Designing a minibinder against a Siphonobacter adhesin head protein

The target is an auto-transporter adhesin head GIN domain-containing protein from Siphonobacter, possibly just one domain of it.

Target sequence: MLLGYLLVLTMMACQPTLPTRVLEGTFVGPGSVQASQGGLTSYAEIEITLKPLTATTVEVSSPEFKSFIIQRLAHSGTTIFLSDNEQNLFHFSGEPSTRSLLVDWTTEIAGQRQTIRFGGRKKSLVFII

Starting binder: DDDDDKANLLLFARIPHKGKTIRVFAVQMDGKVELYPTAKGKEIARQILDKIKKVAKNTYSIDSTLTLNDGDKLPVNITQEVKKAAQ

Every structure and outcome here comes from computational prediction, and nothing has been measured.

What happens if the starting binder's glutamate 34 changes to aspartate and lysine 57 to aspartate? Result: predicted affinity is about the same, so the start remains the running best. Strand residue Glu34 hydrogen-bonds to the target's Ser100, while the shorter Asp34 forms a salt bridge with the target's Arg121, perhaps an even trade. Loop position 57 has no lasting target contact either way.

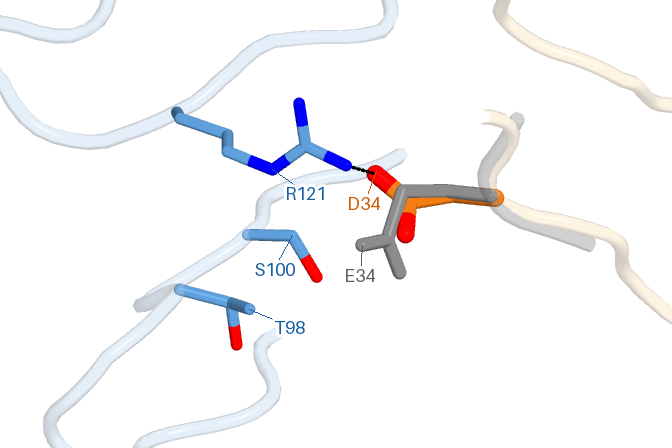
Glutamate 34 to aspartate, with the old side chain gray, the new one orange, and the target's Thr98, Ser100 and Arg121 blue. Each close-up shows one of several predicted models, with close polar atoms joined by dashes; some don't hold up in repeat predictions, and the text doesn't count them.

How about glutamate 34 to tyrosine with glutamine 80 to asparagine? Result: the variant is predicted to bind worse and is dropped. Glu34 and Gln80 hydrogen-bonded to the target's Ser100 and Ser42, respectively. The variant cannot be placed reliably on the target, so its contacts offer no explanation.

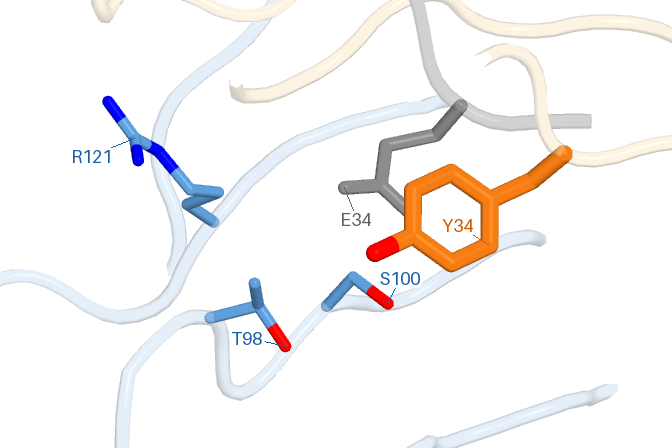
Glutamate 34 to tyrosine, with the target's Thr98, Ser100 and Arg121.

What do lysine 40 to arginine and glutamate 43 to leucine do? Result: predicted affinity is much higher, and this becomes the running best. Neither old residue held a target contact. Now loop residue Arg40 grazes the target's Phe81 and Ser83, and strand residue Leu43 rests against its His91.

The binder also shifts. Its Arg23 gains hydrogen bonds to the backbone of the target's Glu86 and Gln87, while its Gln80 lets go of the target's Ser42. Trading a charge for a hydrophobic side chain may allow this new seating, but the swaps share the credit.

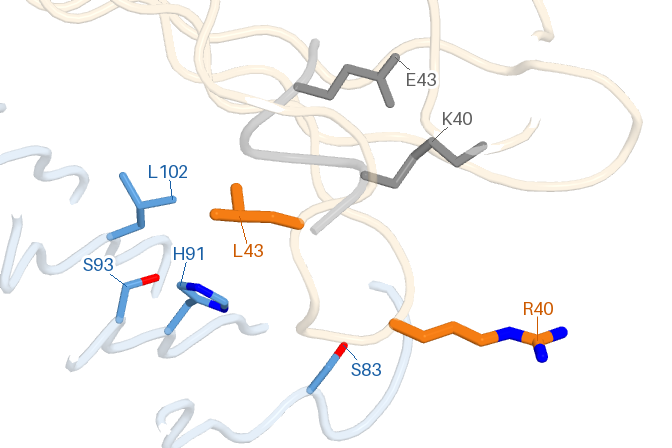
Glutamate 43 to leucine and lysine 40 to arginine near the target's Ser83, His91, Ser93 and Leu102, with the old binder overlaid on the new pose.

What follows from phenylalanine 25 to asparagine and tyrosine 36 to isoleucine, both on strands? Result: this variant is predicted to bind far worse and is discarded. Phe25 covered the target's Leu89, Leu102, Val103 and Asp104, whereas Asn25 reaches only Leu102. Ile36 touches that same leucine, as Tyr36 did. A small polar residue probably leaves this largely hydrophobic patch poorly covered.

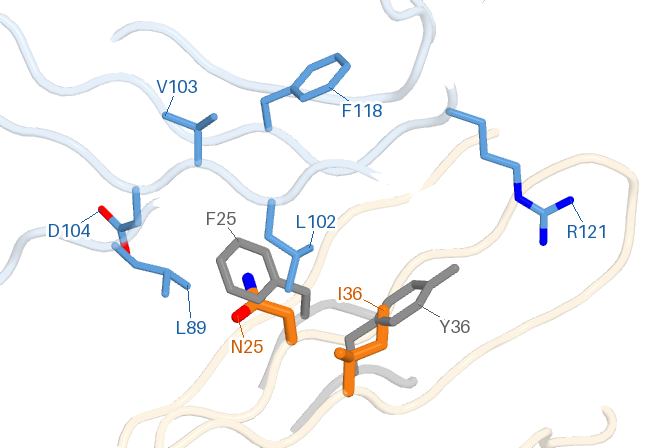
Phenylalanine 25 to asparagine and tyrosine 36 to isoleucine, with target residues including Leu89, Leu102, Val103 and Asp104.

Suppose leucine 10 goes to tyrosine and phenylalanine 12 to tyrosine, on the first strand? Result: predicted affinity falls sharply, and neither swap is kept. Tyr10 retains leucine's contacts with the target's Pro30, Gly31, Arg117 and Phe118 and adds Gly119, while Tyr12 adds a hydrogen bond to the target's Asp104. The binder's Arg14 loses its bond to the target's Gln87 backbone. The added contacts do not explain the fall, though crowding is possible.

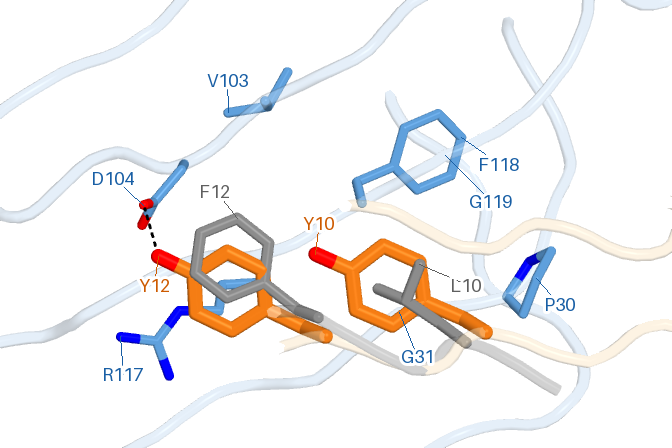
Leucine 10 to tyrosine and phenylalanine 12 to tyrosine, with target residues including Pro30, Gly31, Asp104, Arg117 and Phe118.

What of phenylalanine 25 to valine, threonine 38 to methionine and alanine 85 to threonine? Result: predicted affinity is lower, and the running best stands. Of Phe25's target partners, Val25 keeps only Leu102. Met38 extends from the target's Leu89 to His91 and Leu102, and the backbone bond to the target's Ser42 passes from binder loop position 85 to Ala86. Valine is hydrophobic but small, so size may matter at position 25.

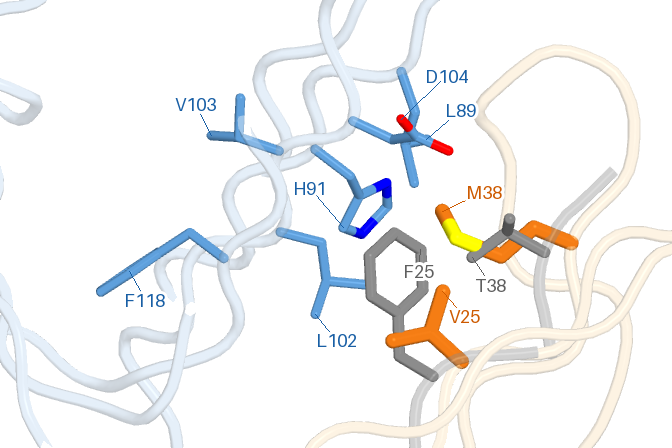
Phenylalanine 25 to valine and threonine 38 to methionine, with target residues including Leu89, His91 and Leu102.

What if phenylalanine 12 to tyrosine is paired with lysine 84 to arginine? Result: predicted affinity hardly moves, and the variant is set aside. Tyr12 keeps phenylalanine's contacts with the target's Asp104 and Arg117 and again hydrogen-bonds to the aspartate. Lys84 skimmed the target's Ser42, whereas Arg84 lies against Ala44. Since Tyr12 is tolerated here, Tyr10 is the likelier cause of the earlier drop.

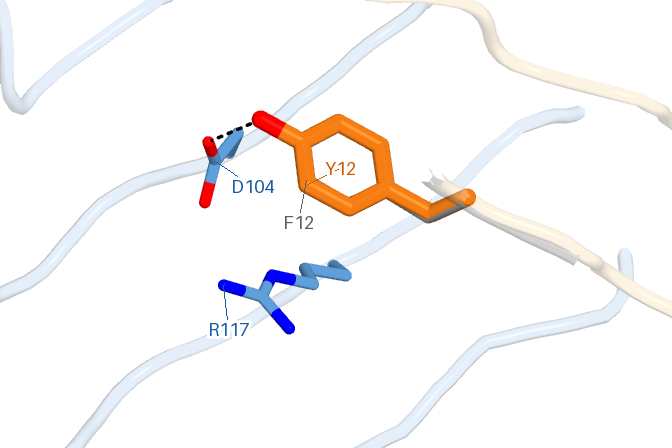
Phenylalanine 12 to tyrosine, with the target's Asp104 and Arg117.

How do glutamate 34 to aspartate and leucine 43 to glutamine fare? Result: the pair is predicted to bind much worse and is dropped. In the running best, Glu34 forms a salt bridge with the target's Arg121, and Asp34 preserves it. Gln43 loses leucine's contact with the target's His91, the binder shifts, and its Arg23 releases the target's Gln87 and Asp104. Asp34 seemed harmless in the starting design, so suspicion falls on the polar Gln43.

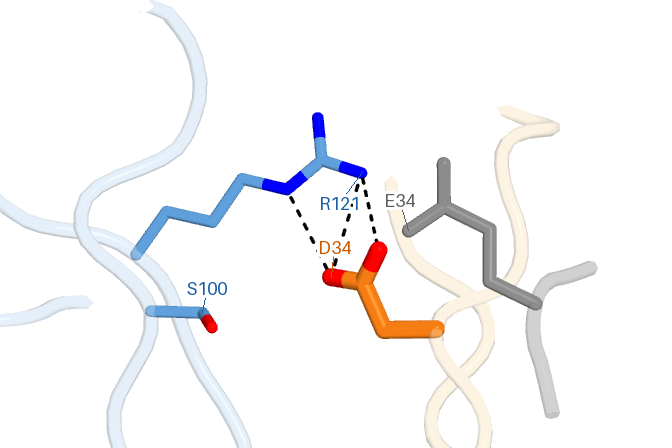
Glutamate 34 to aspartate, with the target's Ser100 and Arg121.

What comes of asparagine 8 to isoleucine with phenylalanine 12 to glutamine? Result: predicted affinity is far lower, so both are left behind. Loop residue Ile8 touches the target's Pro30, Ala44 and Glu45, but its side chain cannot make asparagine's hydrogen bond to the Ala44 backbone. Gln12 still meets the target's Arg117 but loses Asp104. Either the missing bond or the missing ring could be responsible.

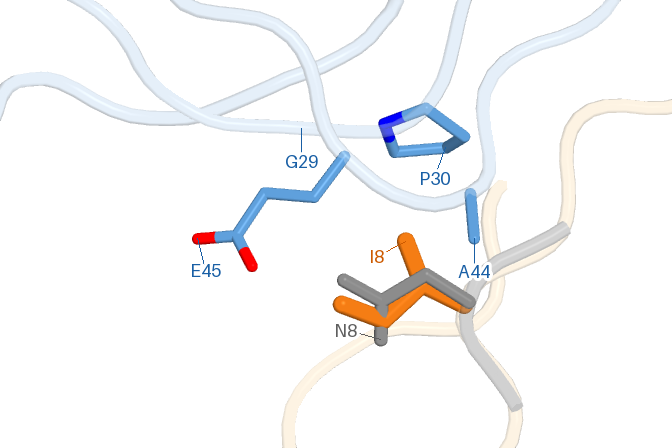
Asparagine 8 to isoleucine, with the target's Gly29, Pro30, Ala44 and Glu45.

And threonine 38 to phenylalanine with glutamine 47 to glutamate? Result: predicted affinity is essentially level, and the running best is unchanged. Strand residue Phe38 adds the target's His91 and Leu102 to threonine's Leu89 contact, but the binder's Gly41 and Leu43 lose His91. Glu47 gives up a faint contact with the target's Thr98. The ring may simply take over surface that its neighbours already used.

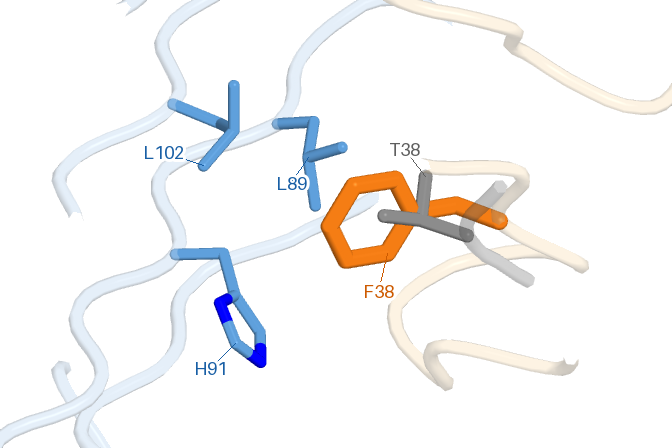
Threonine 38 to phenylalanine, with the target's Leu89, His91 and Leu102.

Where do methionine 29 to leucine and arginine 40 to phenylalanine lead? Result: the variant is predicted to bind far worse and is not kept. Met29 lay along the target's Val28, Gly29 and Pro30, while Leu29 touches Pro30 and Arg121. Phe40 loses arginine's light contacts. Flexible, unbranched methionine may follow that stretch of target better than leucine can.

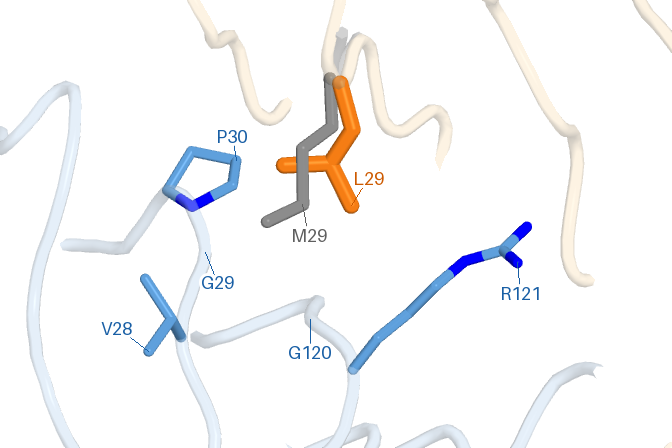
Methionine 29 to leucine, with the target's Val28, Gly29, Pro30, Gly120 and Arg121.

What about arginine 14 to threonine and threonine 21 to arginine, on neighbouring strands? Result: there is little change in predicted affinity, and the running best stays. Thr14 gives up a salt bridge with the target's Asp104 and a hydrogen bond to its Gln87 backbone, but also removes a positive charge near its Arg117. Arg21 bonds to the backbone of the target's Glu86, which threonine only brushed. Gains and losses may cancel.

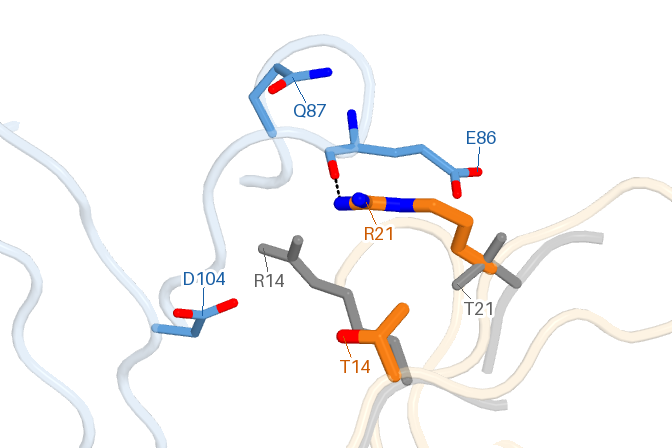
Arginine 14 to threonine and threonine 21 to arginine, with the target's Glu86, Gln87 and Asp104.

What is the effect of proline 37 to alanine, leucine 49 to glycine and aspartate 63 to asparagine? Result: predicted affinity is higher, and all of these carry forward into a new running best. None holds a lasting target contact before or after, and the binder's Asn8 and Gly41 lose contacts with the target's Pro30 and His91, respectively. Contacts therefore do not explain the gain. The binder's own fold may benefit, since proline lacks the backbone NH that strands use for pairing and glycine suits tight turns.

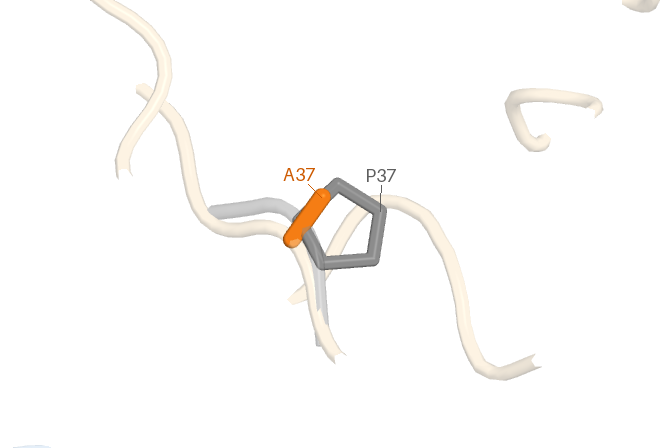
Proline 37 to alanine, with no target residue near enough to draw.

How do the loop swaps asparagine 8 to valine, glycine 41 to tyrosine and alanine 85 to valine turn out? Result: the design is predicted to bind worse, and they are dropped. Val8 touches the target's Pro30 and Ala44 without asparagine's hydrogen bond. Tyr41 trades a backbone bond to the target's Asp84 for contact with Leu82. Val85 meets the target's Thr41 instead of bonding to Ser42 and touching Tyr43. Nonpolar contact seems a poor substitute for these bonds.

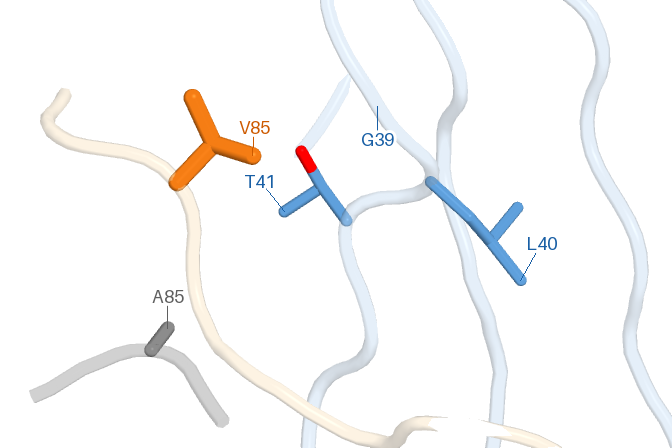
Alanine 85 to valine near the target's Gly39, Leu40 and Thr41, with the old binder overlaid on the new pose.

What happens with asparagine 8 to arginine, glutamate 34 to glutamine and leucine 43 to glutamine? Result: predicted affinity is much lower, and the variant is discarded. The original residues supplied, in order, a hydrogen bond to the target's Ala44, a salt bridge with its Arg121 and, in this running best, contact with its Thr98. No dependable pose emerges, so the cause remains uncertain.

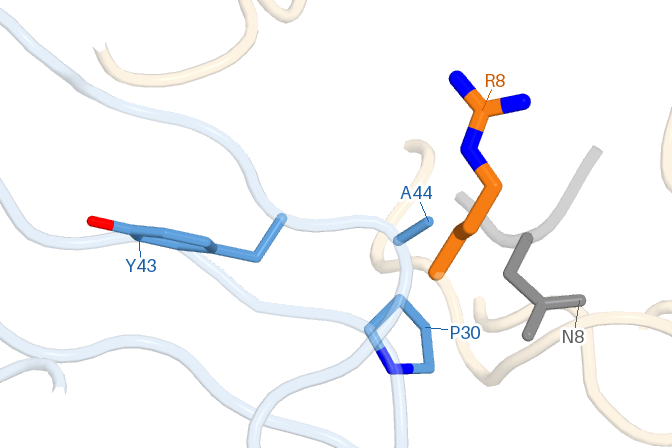
Asparagine 8 to arginine near the target's Pro30, Tyr43 and Ala44, with the variant overlaid on the earlier design's pose.

Suppose glutamate 34 goes to arginine, glycine 41 to serine and alanine 85 to serine? Result: this combination is predicted to bind far worse and is dropped. Gly41 and Ala85 made backbone bonds to the target's Asp84 and Ser42, respectively, and Glu34 paired with its Arg121. The variant's placement is too uncertain to read, though repulsion between Arg34 and that target arginine is plausible.

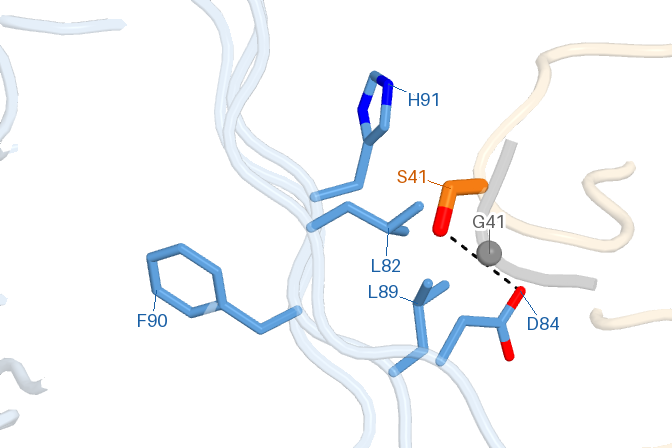
Glycine 41 to serine, with the target's Leu82, Asp84, Leu89, Phe90 and His91.

What do arginine 40 to tyrosine and arginine 46 to lysine bring? Result: predicted affinity is about the same, and neither is adopted. Tyr40 just reaches the target's Asp84, as Arg40 now does. On its strand, Lys46 preserves arginine's hydrogen bond to the target's Ser97 backbone and its contact with Thr98. Tolerance of a ring at position 40 hints that Leu29, more than Phe40, caused that earlier loss.

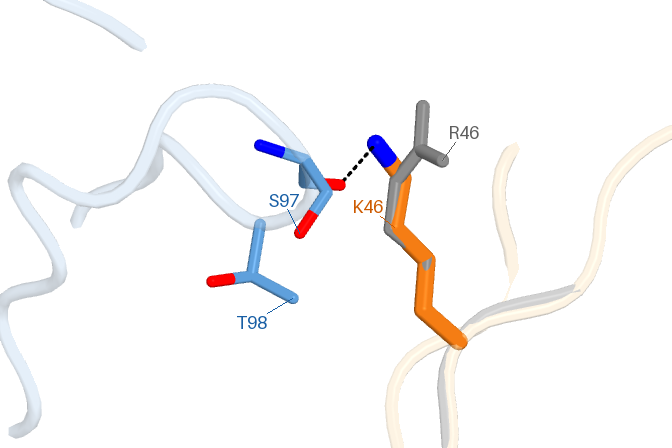
Arginine 46 to lysine, with the target's Ser97 and Thr98.

What about glycine 41 to serine, glutamate 81 to valine and valine 82 to phenylalanine? Result: predicted affinity holds roughly steady, so the running best remains. Ser41 bonds to the target's Leu82 backbone in place of glycine's bond to Asp84. Position 81 still skims the target's Leu40, and Phe82 contacts its Ser42 more fully, while the binder's Ala85 loses its bond there. Serine appears tolerable at position 41, which adds to the suspicion against Arg34.

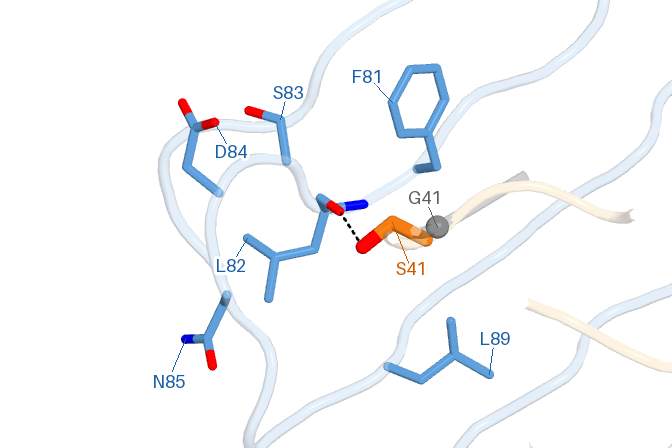
Glycine 41 to serine, with target residues including Leu82, Ser83 and Asp84.

The overall best design combines lysine 40 to arginine, glutamate 43 to leucine, proline 37 to alanine, leucine 49 to glycine and aspartate 63 to asparagine. It is predicted to bind far better than the start, with a confidently modelled interface.

Final binder: DDDDDKANLLLFARIPHKGKTIRVFAVQMDGKVELYATARGKLIARQIGDKIKKVAKNTYSINSTLTLNDGDKLPVNITQEVKKAAQ

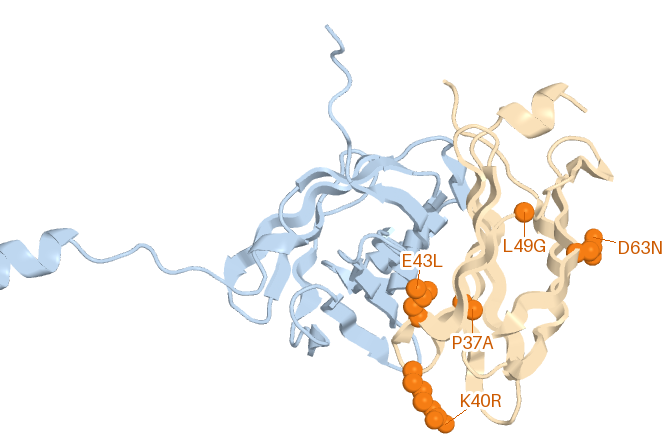
The final complex, with the target pale blue, the binder pale orange, and side chains that differ from the start as orange spheres.

What, then, does this target want? Allowing for swaps that came in groups, the predictions favor hydrophobic side chains of the right shape on the binder's strands: a large ring at position 25 over the target's Leu89, Leu102 and Val103, leucine at 10 and methionine at 29 around its Pro30, an aromatic at 12 beside its Asp104 and Arg117, and leucine at 43 near its Thr98.

Around these, they favor polar partners: binder Asn8 for the target's Ala44 backbone, an acid at 34 for its Arg121, Arg23 for its Asp84, Asp104 and Glu86–Gln87 backbone, and arginine or lysine at 46 for its Ser97 backbone. Binder loop residues Lys83 and Ala85 add backbone bonds to the target's Ser42.

The predictions argue against shrinking binder position 25, enlarging 10, replacing Asn8, making 43 polar or removing the negative charge at 34. Extra bulk at 38 or 82 brings no evident gain, while residues away from the interface deserve attention too.